A binder for this site has to meet both the exposed backbone of the target, which needs well-aligned hydrogen-bond partners, and a mixture of aromatic, polar and acidic side chains. The target is a RICIN domain-containing protein from Pseudoalteromonas, possibly just one domain of it, and the binder is a nanobody. All structures and outcomes here are computed predictions, not measurements.

Target sequence: MSNNEYAISSQLSGLCMQIENASTSNGAKLEQWVCDHAKASQRFTLNSTGDDYFELKSSLSNKCVDIAGKLQTYGADIVQWQCYNGDNQRFQFIE

Starting nanobody: DVQLVESGGGLVQPGGSLRLSCAASESLSGWKTMAWYRQGPGEQRELVAVILGGGLLIYADSVKGRFTISRDNAKNMVYLLMSNLRPEDTAVYYCNRGNREPWGQGTQVTVSS

The predicted pose of the binder on its target:
Amino acid sequence: MSNNEYAISSQLSGLCMQIENASTSNGAKLEQWVCDHAKASQRFTLNSTGDDYFELKSSLSNKCVDIAGKLQTYGADIVQWQCYNGDNQRFQFIE
Amino acid sequence: DVQLVESGGGLVQPGGSLRLSCAASESLSGWKTMAWYRQGPGEQRELVAVILGGGLLIYADSVKGRFTISRDNAKNMVYLLMSNLRPEDTAVYYCNRGNREPWGQGTQVTVSS
Repeated sequence: MSNNEYAISSQLSGLCMQIENASTSNGAKLEQWVCDHAKASQRFTLNSTGDDYFELKSSLSNKCVDIAGKLQTYGADIVQWQCYNGDNQRFQFIE
Repeated sequence: DVQLVESGGGLVQPGGSLRLSCAASESLSGWKTMAWYRQGPGEQRELVAVILGGGLLIYADSVKGRFTISRDNAKNMVYLLMSNLRPEDTAVYYCNRGNREPWGQGTQVTVSS
């Protein structure tokens, strides 16, 4: 498994995802910010959890990107959280 | 059968640009995630860029700011625009839907002075 780091950006905005305030705490929000390749809060590792799924971990905190519920409004709750192998912490290459 | 055909590779000088193309034989509408991988000599295939449904893009740190992934669903095409190419970008490039069979033949990119 590769240990390469990855950046996540919005196609619409061109901004990069980062952990708010460079926090290492559970529940810290992910936000969009001007891309800065030197910031660990904007770097993630990507690990396969199966053929169809992967998890994203902050390189800063080693916590998982966690998406709660449906994206029904702008600014849906995306946070980092201790990894617990839940469905809201796994992402699919094929939808 | 879905077939993926990569094209657009070639020999370029450092600092040059290329646009790689990935043509699918069937509609990509059911394949919301597409990715580019590369494999250098003696190396394992590595993930370079991903375009996810919902407008998120994932890039390897080594190519962020230099490579751009995009797709054109009307043409069943996925693209990788590579700029400011470096010798370490030399590899065979493959498109894929998530590290799964079938793989295409790939397209060779060679960056040398």

Numbering is sequential along each chain, not by an antibody scheme. In the starting model, the binder's CDR2 and nearby framework run along the target from Glu5 to Gln11, while CDR1 and CDR3 reach the target's Phe93 to Glu95. Every substitution is in the binder and is made on the running best, initially the starting design.

## Mutant 1: G55A and L56E

What happens when CDR2 takes G55A and L56E?

Result: The mutant ranks lower, with no reliable binding pose. The binder's Gly55 made a backbone hydrogen bond with target Gln11, and its Leu56 grazed target Ile8 to Ser10. Alanine may restrict the turn, or glutamate may be costly to shield from water. Neither is kept.

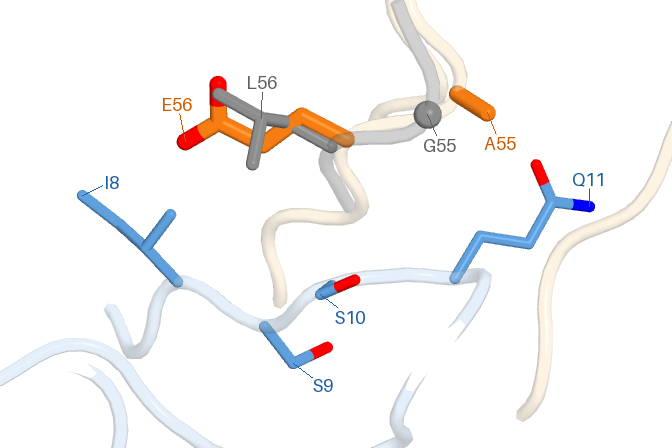
G55A and L56E overlaid on the earlier pose near target Ile8 to Gln11, with old side chains gray, new ones orange and target residues blue. Here and below, any dashes link polar atoms that lie close in one sampled model; the text goes by what most predictions agree on, which may be fewer bonds.

## Mutant 2: K32R and G98S

How does K32R in CDR1 fare with G98S in CDR3?

Result: It is inferior by the score and cannot be placed with confidence. Lys32 rested against target Glu95, while Gly98 lay at the fringe of target Asp51 and Phe93. Arginine preserves the positive charge, so its bulk or the loss of glycine's flexibility could be responsible. Both are dropped.

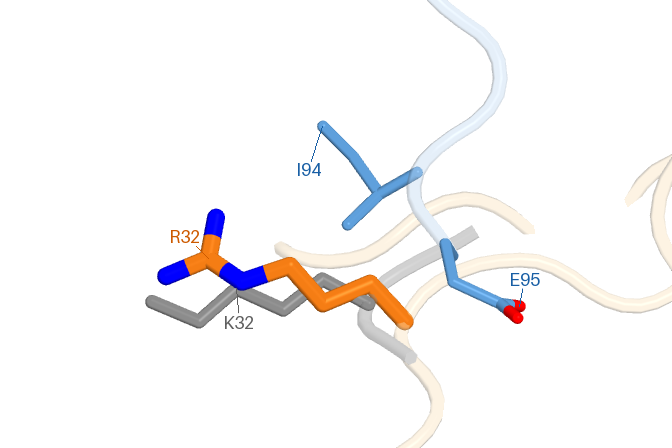
K32R beside target Ile94 and Glu95.

## Mutant 3: T33S and I51Y

What follows from T33S in CDR1 and I51Y in CDR2?

Result: The pair is expected to enhance affinity and becomes the running best. Ile51 only brushed target Gln11, whereas Tyr51 lies against it and forms a hydrogen bond. Ser33 still touches target Phe93, though in this model it lacks threonine's hydrogen bond to that residue's backbone. Tyrosine's reach and hydroxyl offer a plausible explanation, but neither substitution is tested alone.

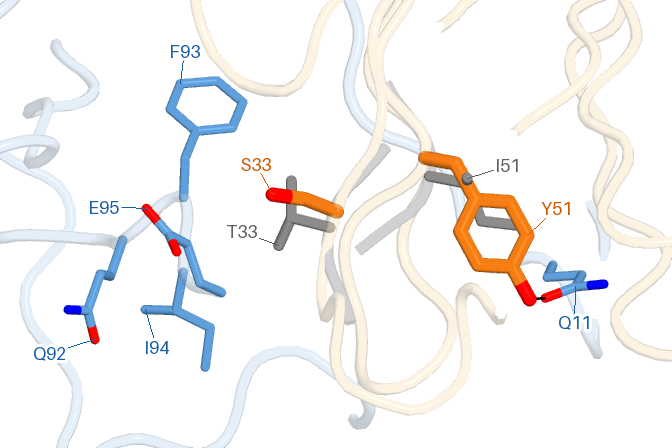
T33S and I51Y with target Gln11 and Gln92 to Glu95.

## Mutant 4: S33I and L56N

Does the interface accept S33I together with L56N?

Result: The mutant ranks far lower, has no dependable pose and is discarded. Ser33 sat against target Phe93, and the binder's Leu56 against target Tyr74. Isoleucine may crowd the first site, while asparagine gives up nonpolar surface at the second.

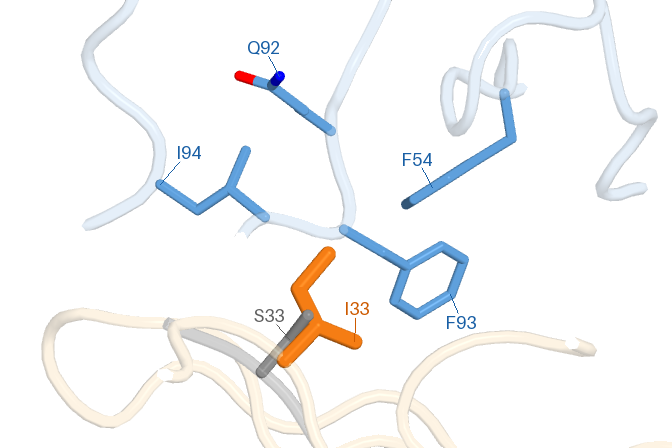
S33I overlaid on the earlier pose near target Phe54 and Gln92 to Ile94.

## Mutant 5: G55Q and L57N

What do the amide side chains of G55Q and L57N bring to CDR2?

Result: The modelled interaction gets much weaker, and no clear pose emerges. Gly55 and Leu57 paired their backbones with target Gln11 and Ser9, respectively. Amides can hydrogen-bond, but these may distort the backbone pairing. The running best stays.

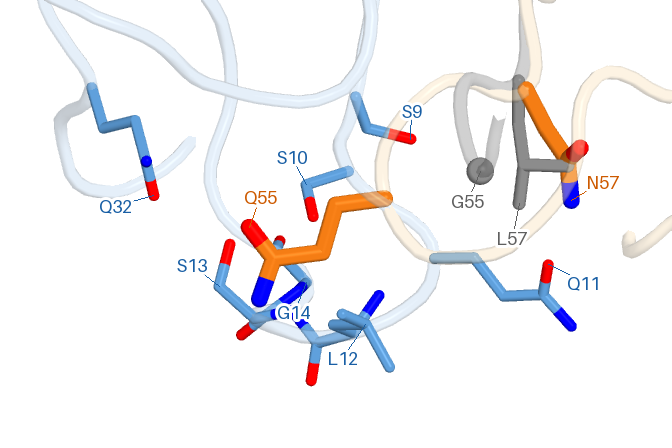
L57N and G55Q overlaid on the earlier pose near target Ser9 to Gly14 and Gln32.

## Mutant 6: L52N and G98F

What if CDR2 takes L52N while CDR3 takes G98F?

Result: This mutant ranks lower and is not kept. Leu52 leaned on target Phe54, but Asn52 only skims target Gln11 and Phe93. Phe98 now meets target Phe54 and Phe93, while the binder's Ile58 shifts from Phe54 to target Ile8 and Phe93. The added aromatic contact apparently does not make up for the rearrangement.

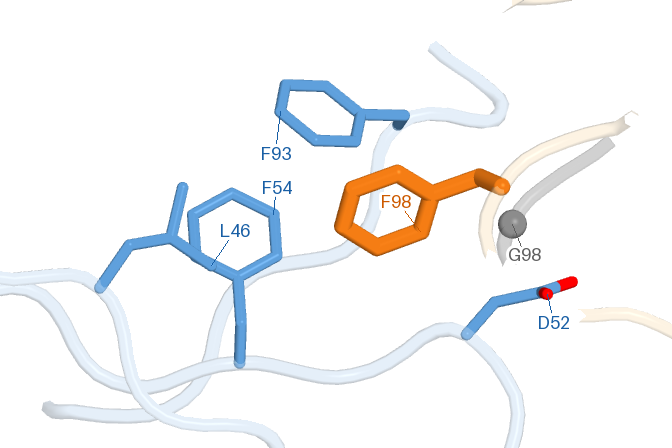
G98F among target Leu46, Asp52, Phe54 and Phe93.

## Mutant 7: L56Q and Y59R

How does CDR2 respond to L56Q and Y59R?

Result: The pair is far inferior by the score, with no trustworthy pose, and is dropped. The binder's Leu56 touched target Tyr74, and Tyr59 paired its backbone with target Ala7. Every mutant with a polar residue at 56 has fared worse, suggesting a nonpolar preference, although each carries a second change.

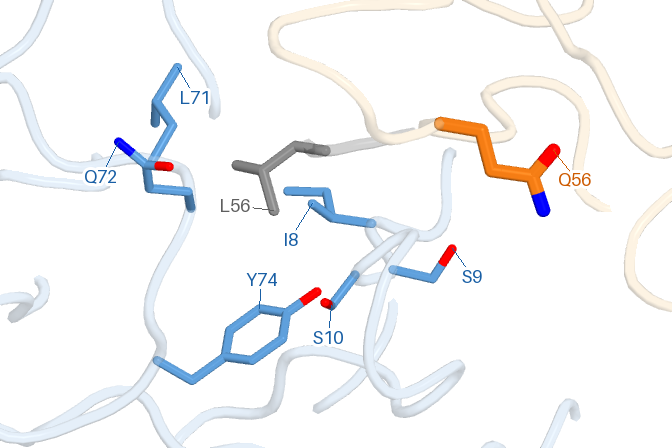
L56Q overlaid on the earlier pose near target Ile8 to Ser10, Leu71, Gln72 and Tyr74.

## Mutant 8: K32R and G98D

What happens when K32R is combined with G98D?

Result: The mutant ranks far lower and its placement is uncertain. Lys32 and Gly98 made only glancing contact with target Ile94 and Phe93, respectively. Aspartate may be unwelcome near an aromatic and acidic patch, but these contacts say little about the cause. Neither change is kept.

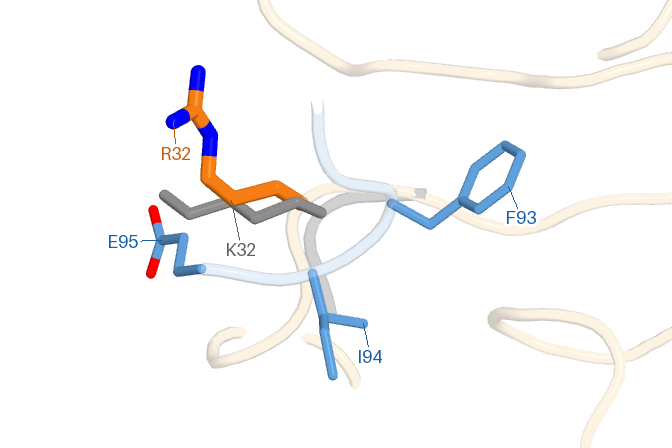
K32R near target Phe93, Ile94 and Glu95.

## Mutant 9: L57S

What does L57S do by itself in CDR2?

Result: The modelled interaction gets stronger, making this the running best. Ser57 keeps the backbone pairing with target Ser9 and hydrogen-bonds to target Gln11, which leucine merely leaned on. The backbones of the binder's Leu52 and Leu56 also gain hydrogen bonds to Gln11. A small hydroxyl side chain seems to let the loop close around this glutamine.

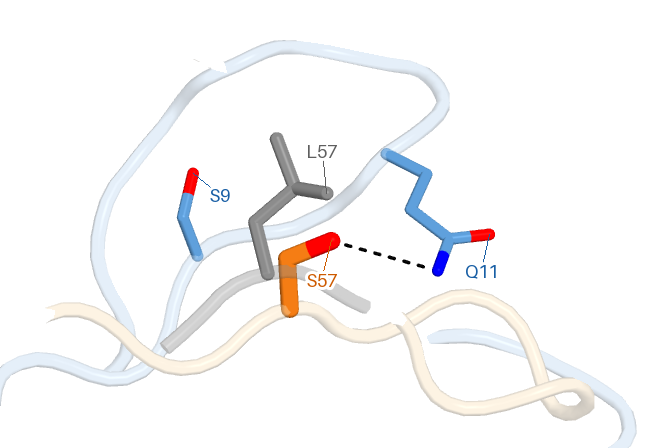
L57S beside target Ser9 and Gln11.

## Mutant 10: S57I and G98S

How does S57I fare alongside G98S?

Result: Predicted affinity falls sharply, no reliable pose remains, and both are discarded. Isoleucine cannot supply Ser57's side-chain hydrogen bond to target Gln11, and its branching may crowd the pairing with target Ser9. Gly98 lay just within reach of target Asp52 and Phe93, and its replacement may also contribute.

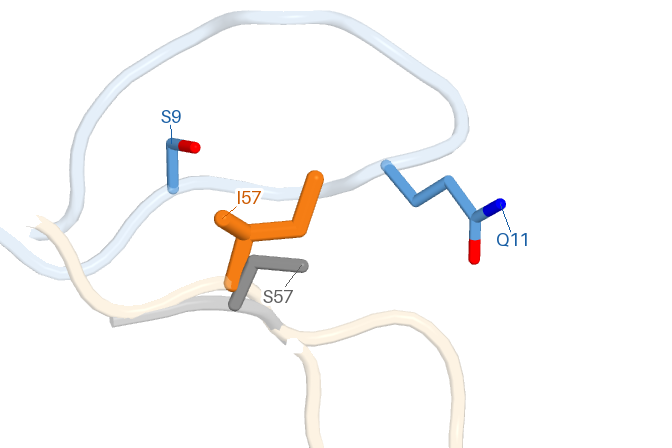
S57I beside target Ser9 and Gln11.

## Mutant 11: L52E and G98F

What comes of pairing L52E with G98F?

Result: The mutant ranks far lower, without a convincing pose, and is not kept. Leu52 touched target Leu71 and hydrogen-bonded through its backbone to target Gln11. Glutamate would bring charge to that nonpolar contact. Phe98, replacing a glycine near target Asp52 and Phe93, had a defined pose in mutant 6, so glutamate is a suspect, though the background also differs.

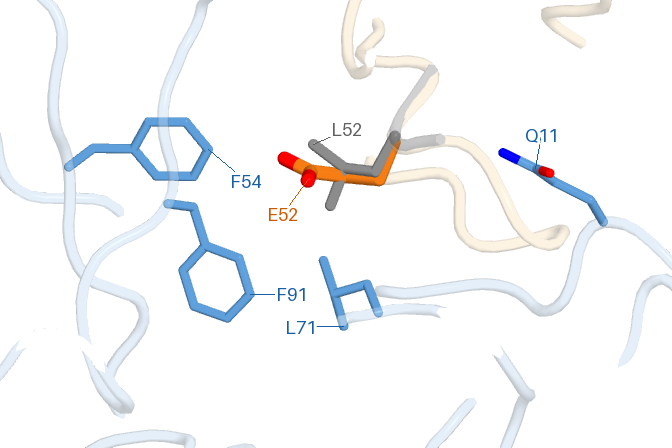
L52E overlaid on the earlier pose near target Gln11, Phe54, Leu71 and Phe91.

## Mutant 12: G54P and S57Q

Can CDR2 accommodate G54P and S57Q?

Result: The pair is far inferior by the score, leaves the pose unresolved and is dropped. Gly54 grazed target Leu71, Gln72 and Tyr74, and proline would sharply restrict its backbone. Glutamine is polar, but may be too long to reproduce Ser57's bond to target Gln11.

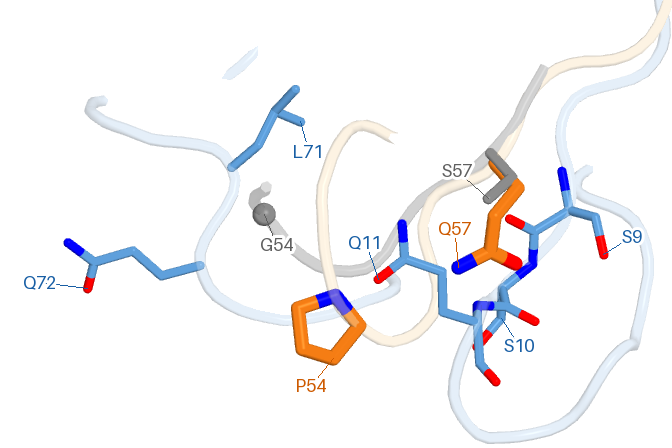
S57Q and G54P overlaid on the earlier pose near target Ser9 to Gln11, Leu71 and Gln72.

## Mutant 13: G53S and N99R

What is the effect of G53S in CDR2 with N99R in CDR3?

Result: The mutant ranks higher and becomes the running best. Gly53 brushed target Leu71, but Ser53 has no persistent target contact, nor does either residue at 99. The contacts do not explain the gain.

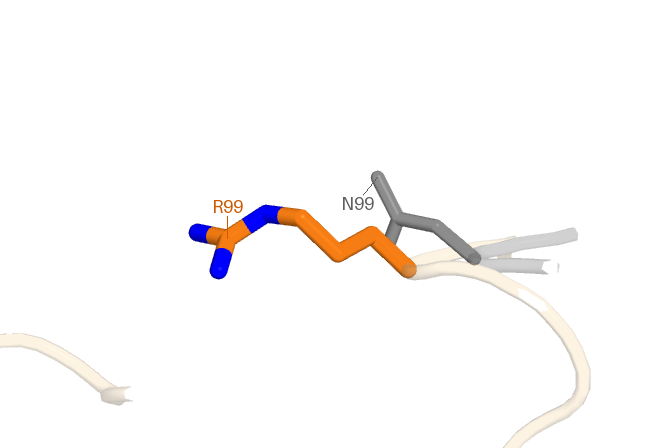
N99R, with no target residue close enough to be drawn.

## Mutant 14: E101A

Does E101A in CDR3 make a difference?

Result: The ranking is about the same, so the running best stays. Neither glutamate nor alanine holds a lasting contact with the target, consistent with this charge mattering little.

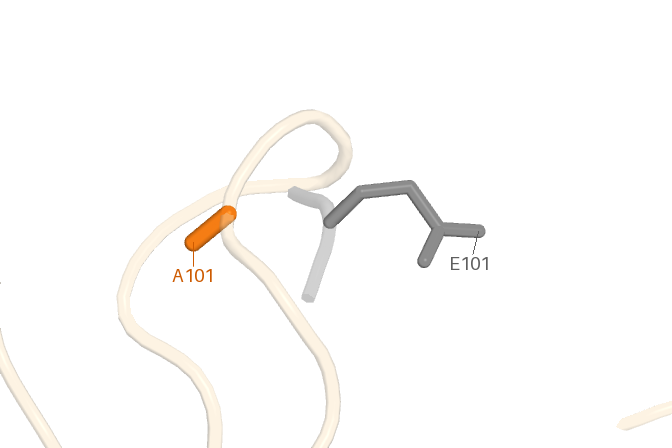
E101A, with the old binder overlaid on the new pose and no target residue close enough to be drawn.

## Mutant 15: Y59F and E101A

What if Y59F in CDR2 accompanies E101A?

Result: The modelled interaction is essentially unchanged, and neither is carried forward. Phe59 retains the backbone bond to target Ala7 and the contact with target Ser9, so the hydroxyl appears dispensable. Ala101 stays clear of the target. Elsewhere, the binder's Tyr51 loses its hydrogen bond to target Gln11 and its Leu56 leaves target Met17, while its Asp61 and Arg97 meet target Arg43 and Glu95, respectively.

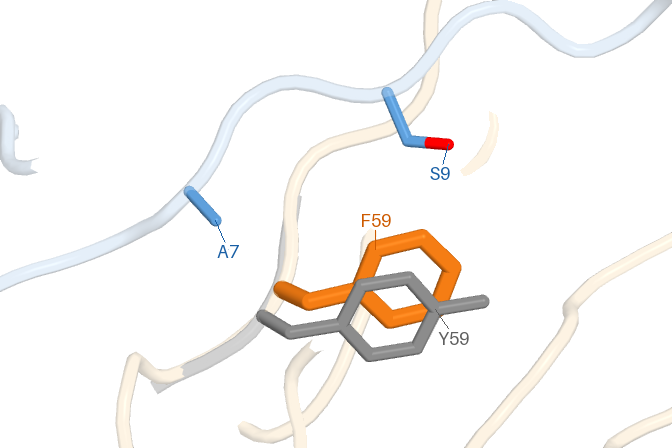
Y59F beside target Ala7 and Ser9.

## Mutant 16: S33T and S57L

What happens when S33T and S57L restore the starting residues at these positions?

Result: The pair is expected to reduce affinity greatly and is not kept. Thr33 retains contact with target Phe93 but loses the backbone-to-backbone bond that Ser33 makes in the running best. Leu57 gives up the hydrogen bond to target Gln11, and the backbone bonds from the binder's Leu52 and Leu56 to Gln11 vanish too. This reverses the contacts gained in mutant 9, although threonine may share the blame.

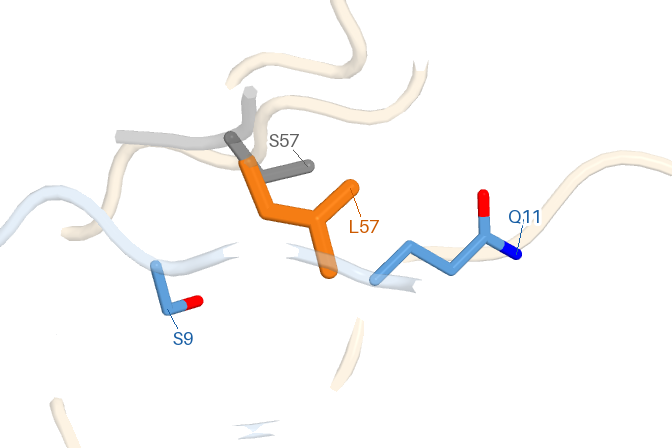
S57L beside target Ser9 and Gln11.

## What this target wants

The overall best is mutant 13, carrying T33S, I51Y, G53S, L57S and N99R. It ranks far higher than the start, and its predicted interface is moderately confident.

Final nanobody: DVQLVESGGGLVQPGGSLRLSCAASESLSGWKSMAWYRQGPGEQRELVAVYLSGGLSIYADSVKGRFTISRDNAKNMVYLLMSNLRPEDTAVYYCNRGRREPWGQGTQVTVSS

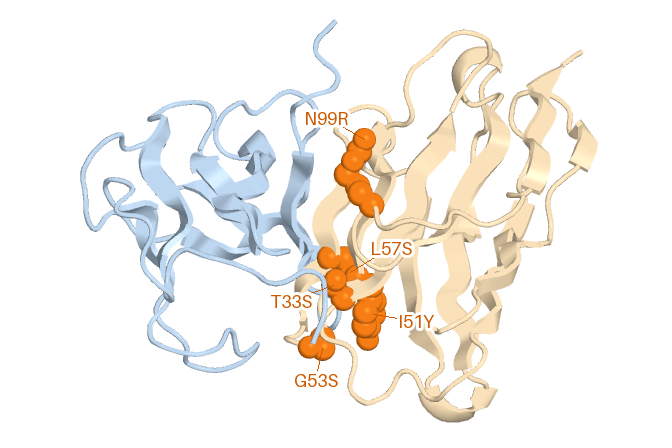
The final complex, with the target pale blue, the binder pale orange and side chains that differ from the start as orange spheres.

The predictions favor a binder whose backbone pairs with target Glu5, Ala7, Ser9 and Gln11, here through Asp61, Tyr59, Ser57 and Gly55. Around target Gln11 they favor a small hydroxyl side chain at binder position 57, the best-supported lesson, with tyrosine at 51 alongside. Either tyrosine or phenylalanine serves at 59.

Nonpolar side chains complete the modelled interface. The binder's Leu56 meets target Ile8, Met17 and Leu71, and its Leu47 and Ile58 meet target Tyr6. Its small Ser33 and Val50 sit against target Phe93, while its Arg100 touches target Ile94 and forms a salt bridge with target Asp52.

The predictions disfavor larger residues at binder position 57, polar replacements for its leucines at 52 and 56, isoleucine at 33, arginine at 32 or 59, and replacing the glycines at 54, 55 and 98. Apart from serine's advantage over leucine at 57, these cautions rest on paired substitutions and remain tentative.